The binder, a nanobody, covers a largely helical surface of the Hsp33 family chaperone HslO from Bacillota. There, helices and neighbouring strands form a hydrophobic pocket with acidic residues nearby.

Target sequence: MKDYLIRGIDKTGNIRIFVATTTNMVEEARNNHNTSPTATAALGRALTAGSMMGVMMKNEKDRLTLKISGDGPIGTIMIVANNKVEIKGYVDHPYADVPSRDDGKLDVGRLVGSNGTITTIMDLGLKEPYIGQANLVSGEIAEDLATYYVISEQQPSAIGLGVLVDKDISVKAAGGYIIQLLPDVSDEDITKIEEAISKHLQYPL

Starting nanobody: EVQLVESGGGLVQTGDSLRLSCAASGSIDTALYMAWFRQAPGKQRELVARVINDGSTEYADFAKVRFTISRDTAKQTVYLQMSSLRPEDTAVYYCAVARIFRFYWGQGTQVTVSS

The predicted pose of the binder on its target:
């Protein structure tokens, strides 16, 4: 059961797709930082997103920093990645936790909080790094990042992120996807893509 | 194409109430949520409240006590009941409909709360 990352373009040339499994990466981070179950889910979602965002960069020396700073008990989540899926992640308060939701799922949104910002910093070897920022919406990370792409990057993105923590607090599964529209996709085709995503991806990993 | 029409903004005094309305034209069957955002001068646009397609609601912390979002599904209309208004609530309030790849914004309605 190895981690993998796949990227591609759909057959119609309308979308680019990134898919990752990150189970081993997130379990290693849990062991290194001794994160609570909910903090493992939060950090794991951020690590999974950062891995896929990292491979979007063209050059080996390019660096991505993803910073998620909400008002929740975890504090700030910080991810640094390159384009070779070499990634590090930190949280301010790895022992912070919150109760599960009523449906039994880990409540990442409450742990992160919805008052704050998501920031990307890309050092692309230019004179100044690129810095993008948006306000958080939910603290669930996937939605906050998708909103960031629409609002700050004008790069519409569908994002799913998931971390399954087992009874013994180990990571059973982690992974996600990023789907981005390519330029000049018609409104009609966007609608078809949205309908297909709603049918096939309504249950994130 | 979705079009959004906000109404109900205006000039009020501290402590007053206002009710904002936003009617959507066009199909919103695949929308993820309808929402109210606000933008004060010199600040980024921020979420105030939203109603998710499953009917649940979410609020920013500053709005949890004083504001109520509601939806009339038959009219495709979302409301923001604002009470105990303060000068810091002064902003342009925007209605939004979110789909997976597309956000639709209204033109905004000004709310001004005087001391």
């Amino acid at each position: 059961m190895k981690d993998y990352l796949i990227r591609g373009i759909d057959k119609t040339g309308n979308i680019r797709i990134f898919v990752a499994t990150t189970t081993n990466m997130v379990e290693e981070a849990r062991n290194n930082h001794n994160t609570s179950p909910t903090a493992t889910a939060a950090l794991g979602r951020a690590l999974t997103a950062g891995s896929m965002m990292g491979v979007m960069m063209k050059n080996e020396k390019d660096r991505l920093t993803l910073k998620i700073s909400g008002d929740g008990p975890i504090g700030t989540i910080m991810i640094v990645a390159n384009n070779k899926v070499e990634i590090k992640g930190y949280v301010d308060h790895p022992y912070a936790d919150v109760p599960s939701r009523d449906d039994g799922k880990l409540d990442v949104g409450r742990l992160v909080g919805s008052n704050g910002t998501i920031t990307t910093i890309m050092d692309l070897g230019l004179k100044e790094p690129y810095i993008g920022q948006a306000n958080l919406v939910s603290g669930e990370i996937a939605e906050d990042l998708a909103t960031y792409y629409v609002i700050s990057e004008q790069q519409p993105s569908a994002i799913g992120l998931g971390v399954l923590v087992d009874k013994d607090i180990s990571v059973k599964a982690a992974g996600g996807y990023i789907i981005q529209l390519l330029p000049d996709v018609s409104d009609e085709d966007i609608t078809k893509i949205e309908e297909a995503i709603s049918k096939h991806l309504q249950y994130p990993l | 194409e979705v079009q959004l029409v906000e109404s109900g903004g205006g000039l009020v005094q501290t402590g007053d109430s206002l009710r904002l309305s936003c009617a959507a034209s066009g199909s919103i069957d695949t929308a993820l949520y309808m929402a109210w955002f606000r933008q004060a001068p010199g600040k980024q646009r921020e979420l105030v409240a939203r109603v998710i397609n499953d009917g649940s609601t979410e609020y920013a912390d500053f709005a949890k006590v004083r504001f109520t979002i509601s939806r009339d599904t038959a009219k495709q209309t979302v409301y923001l009941q604002m009470s105990s208004l303060r000068p810091e609530d002064t902003a342009v309030y925007y209605c939004a409909v979110a789909r997976i790849f597309r956000f639709y914004w209204g033109q905004g309605t000004q709310v001004t709360v005087s001391s």

Every structure and outcome here comes from a model's prediction, and none from an experiment. Numbering is sequential along each chain rather than by an antibody scheme.

Initially, the binder's CDR3 loop places F101 in the pocket, among target residues including A158, I179, L181, I193 and I197, with I100 and R102 on either side. In CDR2, R50 forms a salt bridge with target E143. Swaps always refer to the binder, and each variant is compared with the parent sequence, the best design so far.

## Variant 1: Y33T

With Y33T in CDR1, predicted binding is reduced. The tyrosine only grazes target E143, yet the threonine variant cannot be placed reliably. So light a contact does not explain the loss.

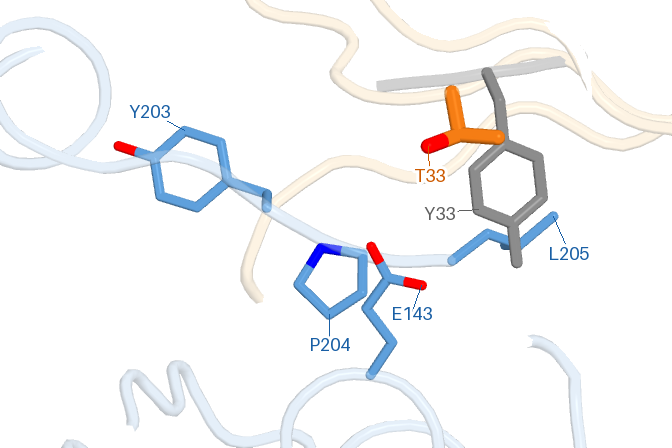
Y33T near target E143, Y203 and L205, with the old side chain gray, the new one orange and target residues blue. Dashes in these pictures mark polar contacts in a single prediction; the text follows the consensus of the predictions, so the two can differ.

## Variant 2: Y33R/R99K/R102S

Y33R/R99K/R102S sharply reduces predicted binding, and no dependable pose emerges. Binder Y33 and R99 touch the target only lightly, but R102 hydrogen-bonds to target T191 and the D187 backbone and pairs with E194. Serine lacks that reach and charge, though any of these swaps could contribute.

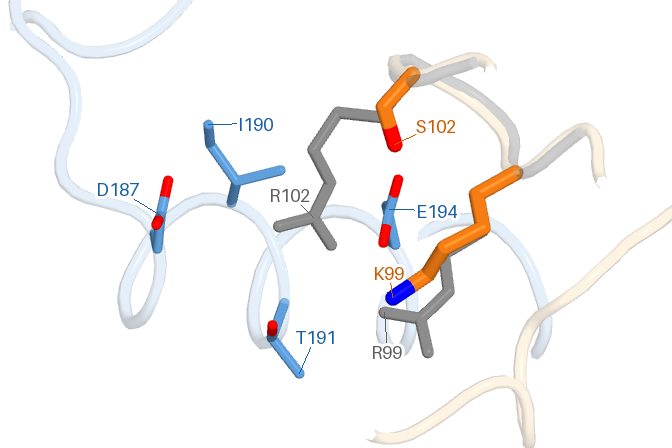
R102S and R99K with target D187, I190, T191 and E194.

## Variant 3: I100Y/F101M/F103M

Predicted binding is greatly reduced by I100Y/F101M/F103M. Binder I100 and F101 supply the main hydrophobic contacts, while F103 has no consistent partner. A bulkier residue at 100 and a flexible one at 101 may spoil the fit, but the uncertain pose cannot confirm this.

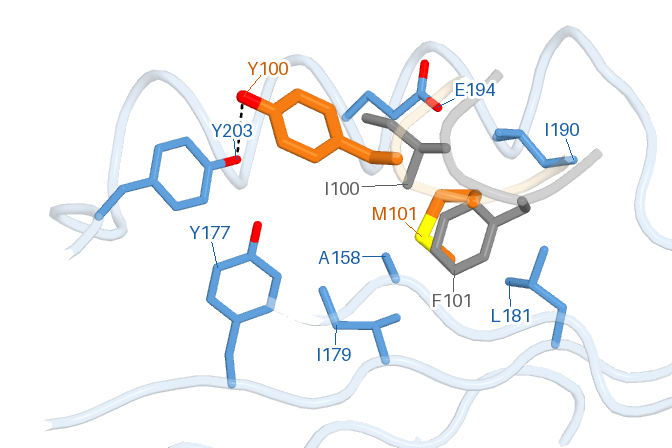
F101M and I100Y with target residues including A158, I179, L181 and E194.

## Variant 4: R102I

R102I improves predicted binding. Isoleucine gives up the arginine's hydrogen bonds and salt bridge, keeping only the contact with target I190. Meanwhile the binder's framework engages: F37 meets target I151, L47 meets V137, and E46 hydrogen-bonds to N135. A nonpolar side chain suits I190, and the gain may also reflect this altered seating. This variant becomes the parent sequence.

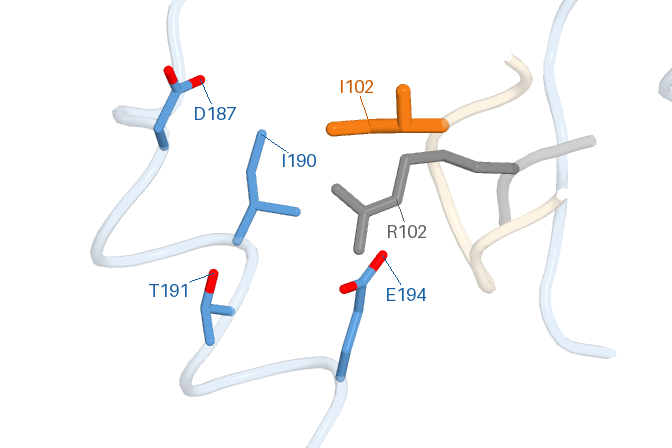
R102I with target D187, I190, T191 and E194.

## Variant 5: E58N/R99Y

For E58N/R99Y, predicted binding is reduced. Asparagine removes a negative charge near target E143, which should be welcome. However, binder R99 now hydrogen-bonds to target T191 and forms a salt bridge with E194, whereas tyrosine merely brushes E194. That loss plausibly outweighs the relief.

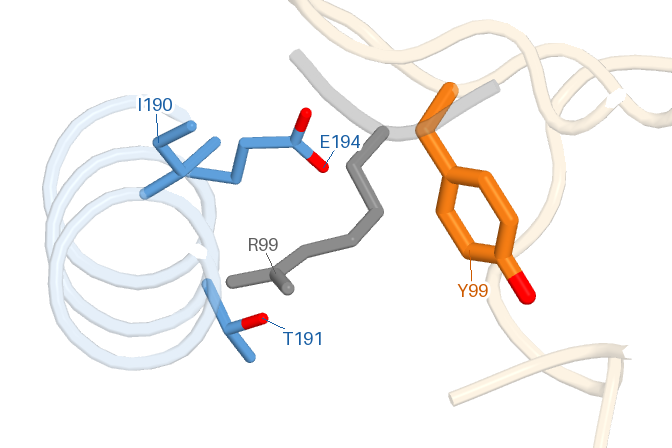
R99Y with target I190, T191 and E194.

## Variant 6: R50Y

R50Y alone greatly reduces predicted binding, leaving the binder's position uncertain. The arginine lies against target E143 and pairs with its charge. Neutral tyrosine cannot form that salt bridge, which suggests the pairing helps anchor the binder.

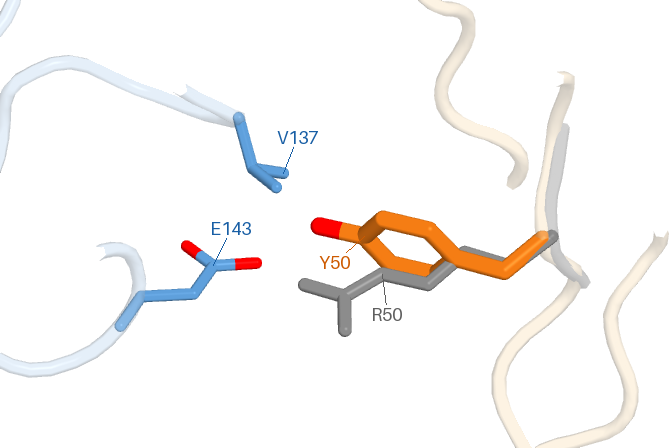
R50Y, overlaid on the parent's pose, with target V137 and E143.

## Variant 7: R50H/I100F

Predicted binding is much reduced with R50H/I100F. The binder shifts, and H50 meets target I151 instead of E143. F100 keeps target I197 but loses the isoleucine's contacts with A158 and E194, and the framework contacts gained earlier disappear. Either the missing charge or the larger ring could drive the move.

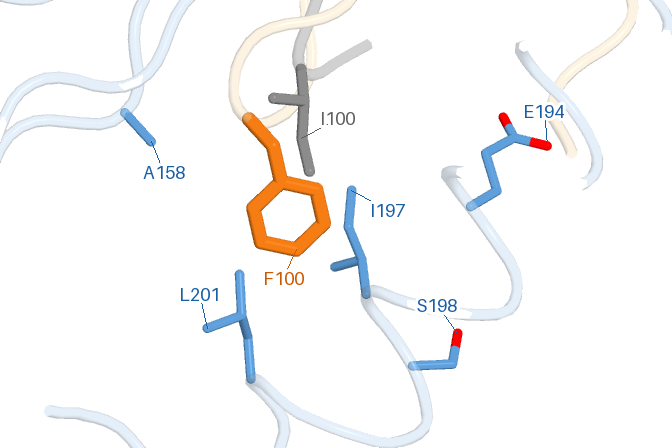
I100F with target A158, E194, I197, S198 and L201.

## Variant 8: I100E/F101Y

With I100E/F101Y, predicted binding is strongly reduced and no reliable pose is found. Glutamate brings a negative charge to a position beside target E194 and hydrophobic I197, a likely mismatch. Tyrosine adds a hydroxyl to the pocket-filling ring, but its effect cannot be separated here.

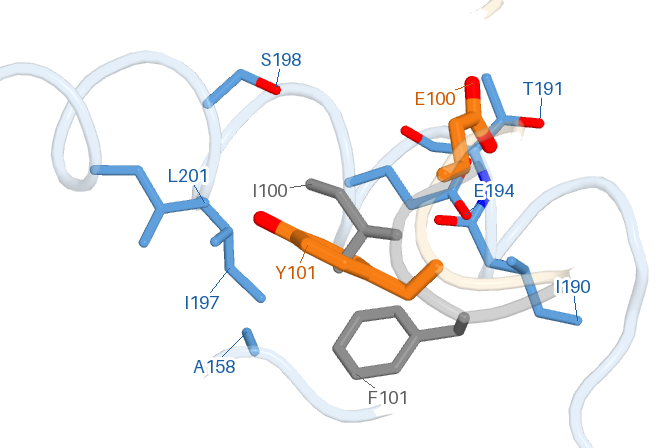
F101Y and I100E, overlaid on the parent's pose, with target residues including A158, E194 and I197.

## Variant 9: R99I/I100M/F101Y

R99I/I100M/F101Y leaves predicted binding heavily reduced. Isoleucine at 99 cannot form a salt bridge with target E194, and methionine replaces a compact, branched side chain with a flexible one. With no trustworthy pose, the tyrosine's role again stays open.

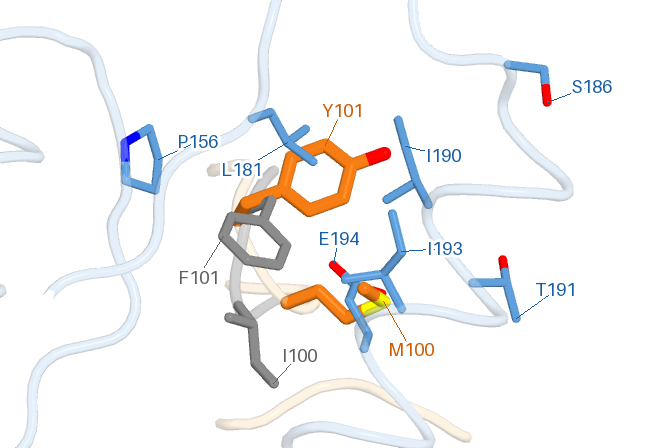
F101Y and I100M, overlaid on the parent's pose, with target residues including P156, L181 and E194.

## Variant 10: R99I/F101Q/F103W

Predicted binding is severely reduced by R99I/F101Q/F103W, and the complex is poorly defined. Besides removing the charge at 99, the swaps offer polar glutamine to the hydrophobic pocket and enlarge the ring that meets target V150. Each could be costly.

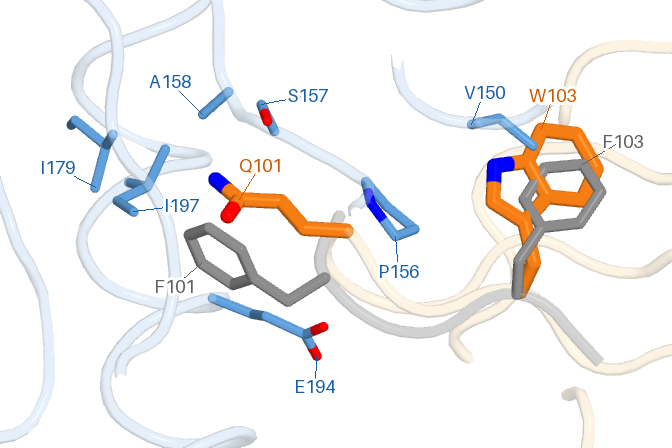
F101Q and F103W, overlaid on the parent's pose, with target residues including V150, A158 and I179.

## Variant 11: F103P

The single swap F103P sharply reduces predicted binding. Phenylalanine rests against target V150 in the parent sequence, while the proline variant has no convincing placement. Proline removes the ring and restricts the backbone, so it may distort CDR3 as well.

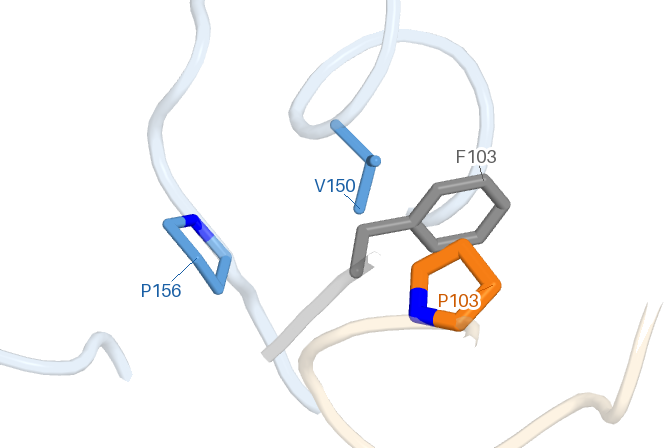
F103P with target V150 and P156.

## Variant 12: F101L/I102R/F103Y

With F101L/I102R/F103Y, predicted binding is essentially unchanged. Leucine keeps much of the pocket contact but no longer reaches target I179. R102 forms a salt bridge with target D187, and Y103 still meets V150. A smaller hydrophobic residue at 101 thus seems tolerable in this combination. The parent sequence stays.

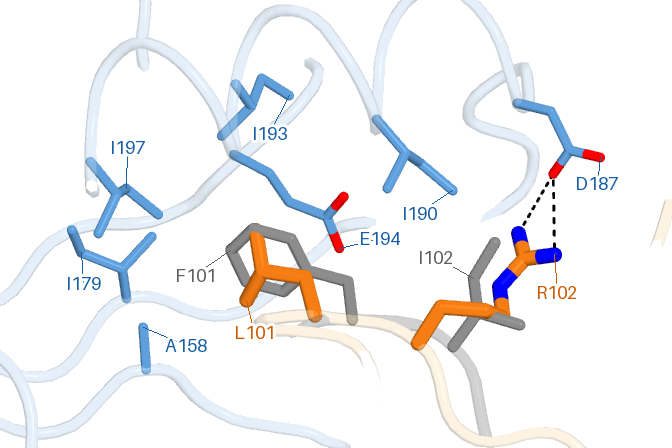
F101L and I102R with target residues including A158, I179, D187 and I190.

## Variant 13: I100S/F101H/F103Y

I100S/F101H/F103Y greatly reduces predicted binding, with no settled pose. Y103 appeared in the previous variant without a net penalty, so suspicion falls on serine and histidine. Both are more polar than the residues they replace and should suit target A158 and I197 less well.

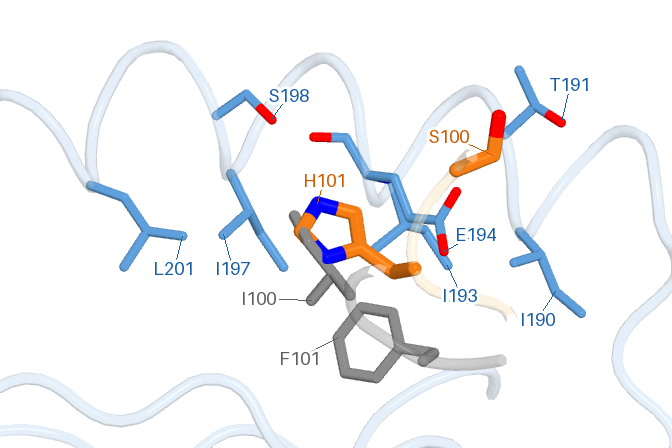
F101H and I100S, overlaid on the parent's pose, with target residues including I193, E194 and I197.

## Variant 14: T30Y/A98R

Predicted binding is improved by T30Y/A98R. Alanine at 98 has no stable partner, but the longer arginine reaches target T147 and hydrogen-bonds to it. Neither residue at 30 makes a lasting contact, and the framework's contacts rearrange. The new hydrogen bond is a plausible cause, though untested alone. Both swaps join R102I in the parent sequence.

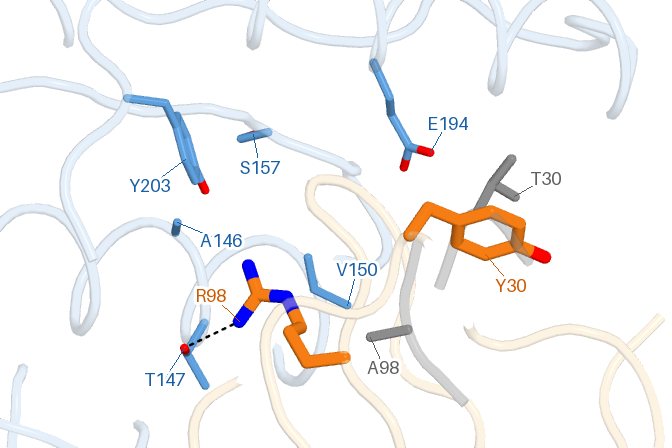
A98R and T30Y with target residues including A146, T147 and V150.

## Variant 15: Y33F/R99P

Under Y33F/R99P, predicted binding is drastically reduced and the pose becomes unreliable. Binder Y33 now touches target L205, which phenylalanine could in principle also do. Proline seems the likelier problem, since it cannot reproduce the arginine's bonds to target T191 and E194 and constrains the loop.

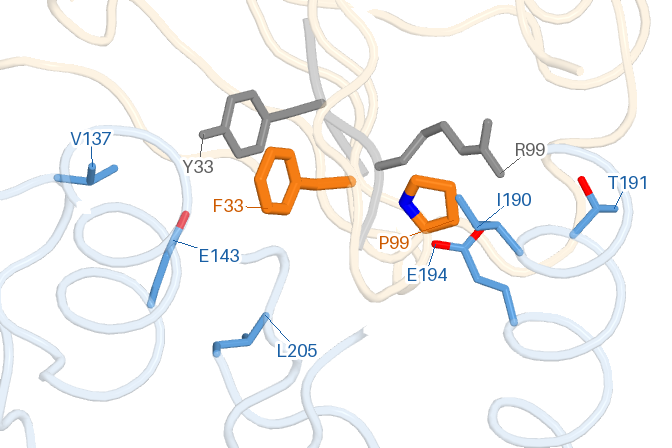
R99P and Y33F with target residues including T191, E194 and L205.

## Variant 16: R50N/R99H

R50N/R99H reduces predicted binding substantially. N50 loses touch with target E143, and H99 only skims E194, so both salt bridges vanish. Binder Y33 gains a hydrogen bond to E143, apparently too little to replace the charge pairing.

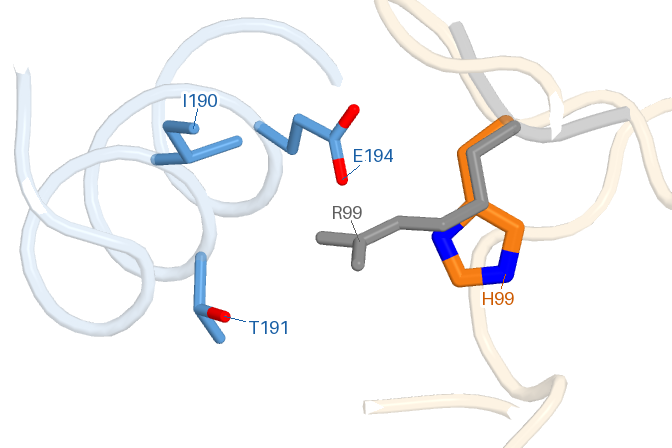
R99H with target I190, T191 and E194.

## Variant 17: Y33H/F103L

For Y33H/F103L, predicted binding is reduced. Histidine loses the tyrosine's contact with target L205 and just grazes E143. Leucine keeps target I151 but gives up T147 and V150. Both side chains are smaller, so the loss probably reflects less surface covered.

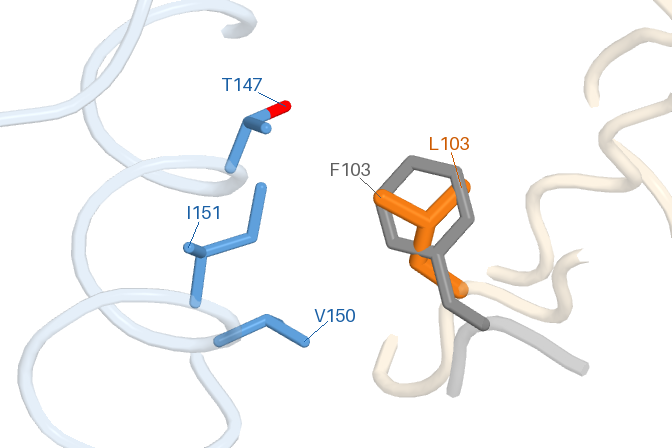
F103L with target T147, V150 and I151.

## Variant 18: D29Y/F101Y/I102R

D29Y/F101Y/I102R improves predicted binding. Y101 fills the pocket much as phenylalanine does and adds a hydrogen bond to the backbone of target I179. R102 regains its bonds to target D187, T191 and E194. Position 29 makes no consistent contact before or after, but neighbouring Y30 now lies against target E195, S198 and K199.

No swap can take sole credit. Still, Y101 can be accommodated, so its earlier companions probably account for those losses, and the preference at 102 seems to depend on context. All three swaps are kept.

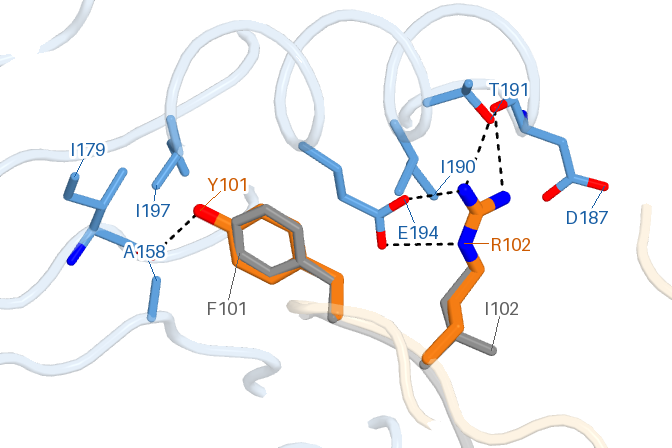
F101Y and I102R with target residues including I179, D187, T191 and E194.

## The resulting design

The best design overall is variant 18, which differs from the start by D29Y/T30Y/A98R/F101Y, with position 102 back to arginine. Its predicted binding is greatly improved over the start, and its interface is modelled with confidence.

Final nanobody: EVQLVESGGGLVQTGDSLRLSCAASGSIYYALYMAWFRQAPGKQRELVARVINDGSTEYADFAKVRFTISRDTAKQTVYLQMSSLRPEDTAVYYCAVRRIYRFYWGQGTQVTVSS

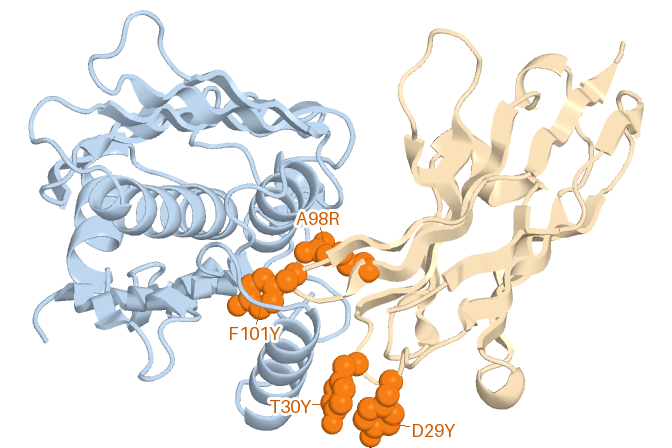
The final complex, with the target pale blue, the binder pale orange and side chains that differ from the start as orange spheres.

## What this target wants

The predictions favor a hydrophobic core at binder positions 100 and 101: isoleucine against target A158 and I197, then a ring in the pocket, with tyrosine also able to bond to the I179 backbone. Around that core they favor arginines, with R50 facing target E143, R99 facing E194 and R98 reaching T147. Position 102 accepts isoleucine or arginine against target I190, depending on its neighbours. Aromatic side chains suit 103, near target V150 and I151, and tyrosine suits 33, near target L205, and 30, near target E195 and K199.

The predictions argue against removing the arginines at 50 or 99, shrinking Y33, putting proline at 99 or 103, replacing I100, or placing glutamine or histidine at 101. Only Y33T, R50Y and F103P support these warnings as single swaps, so the rest, drawn from combinations, are less certain.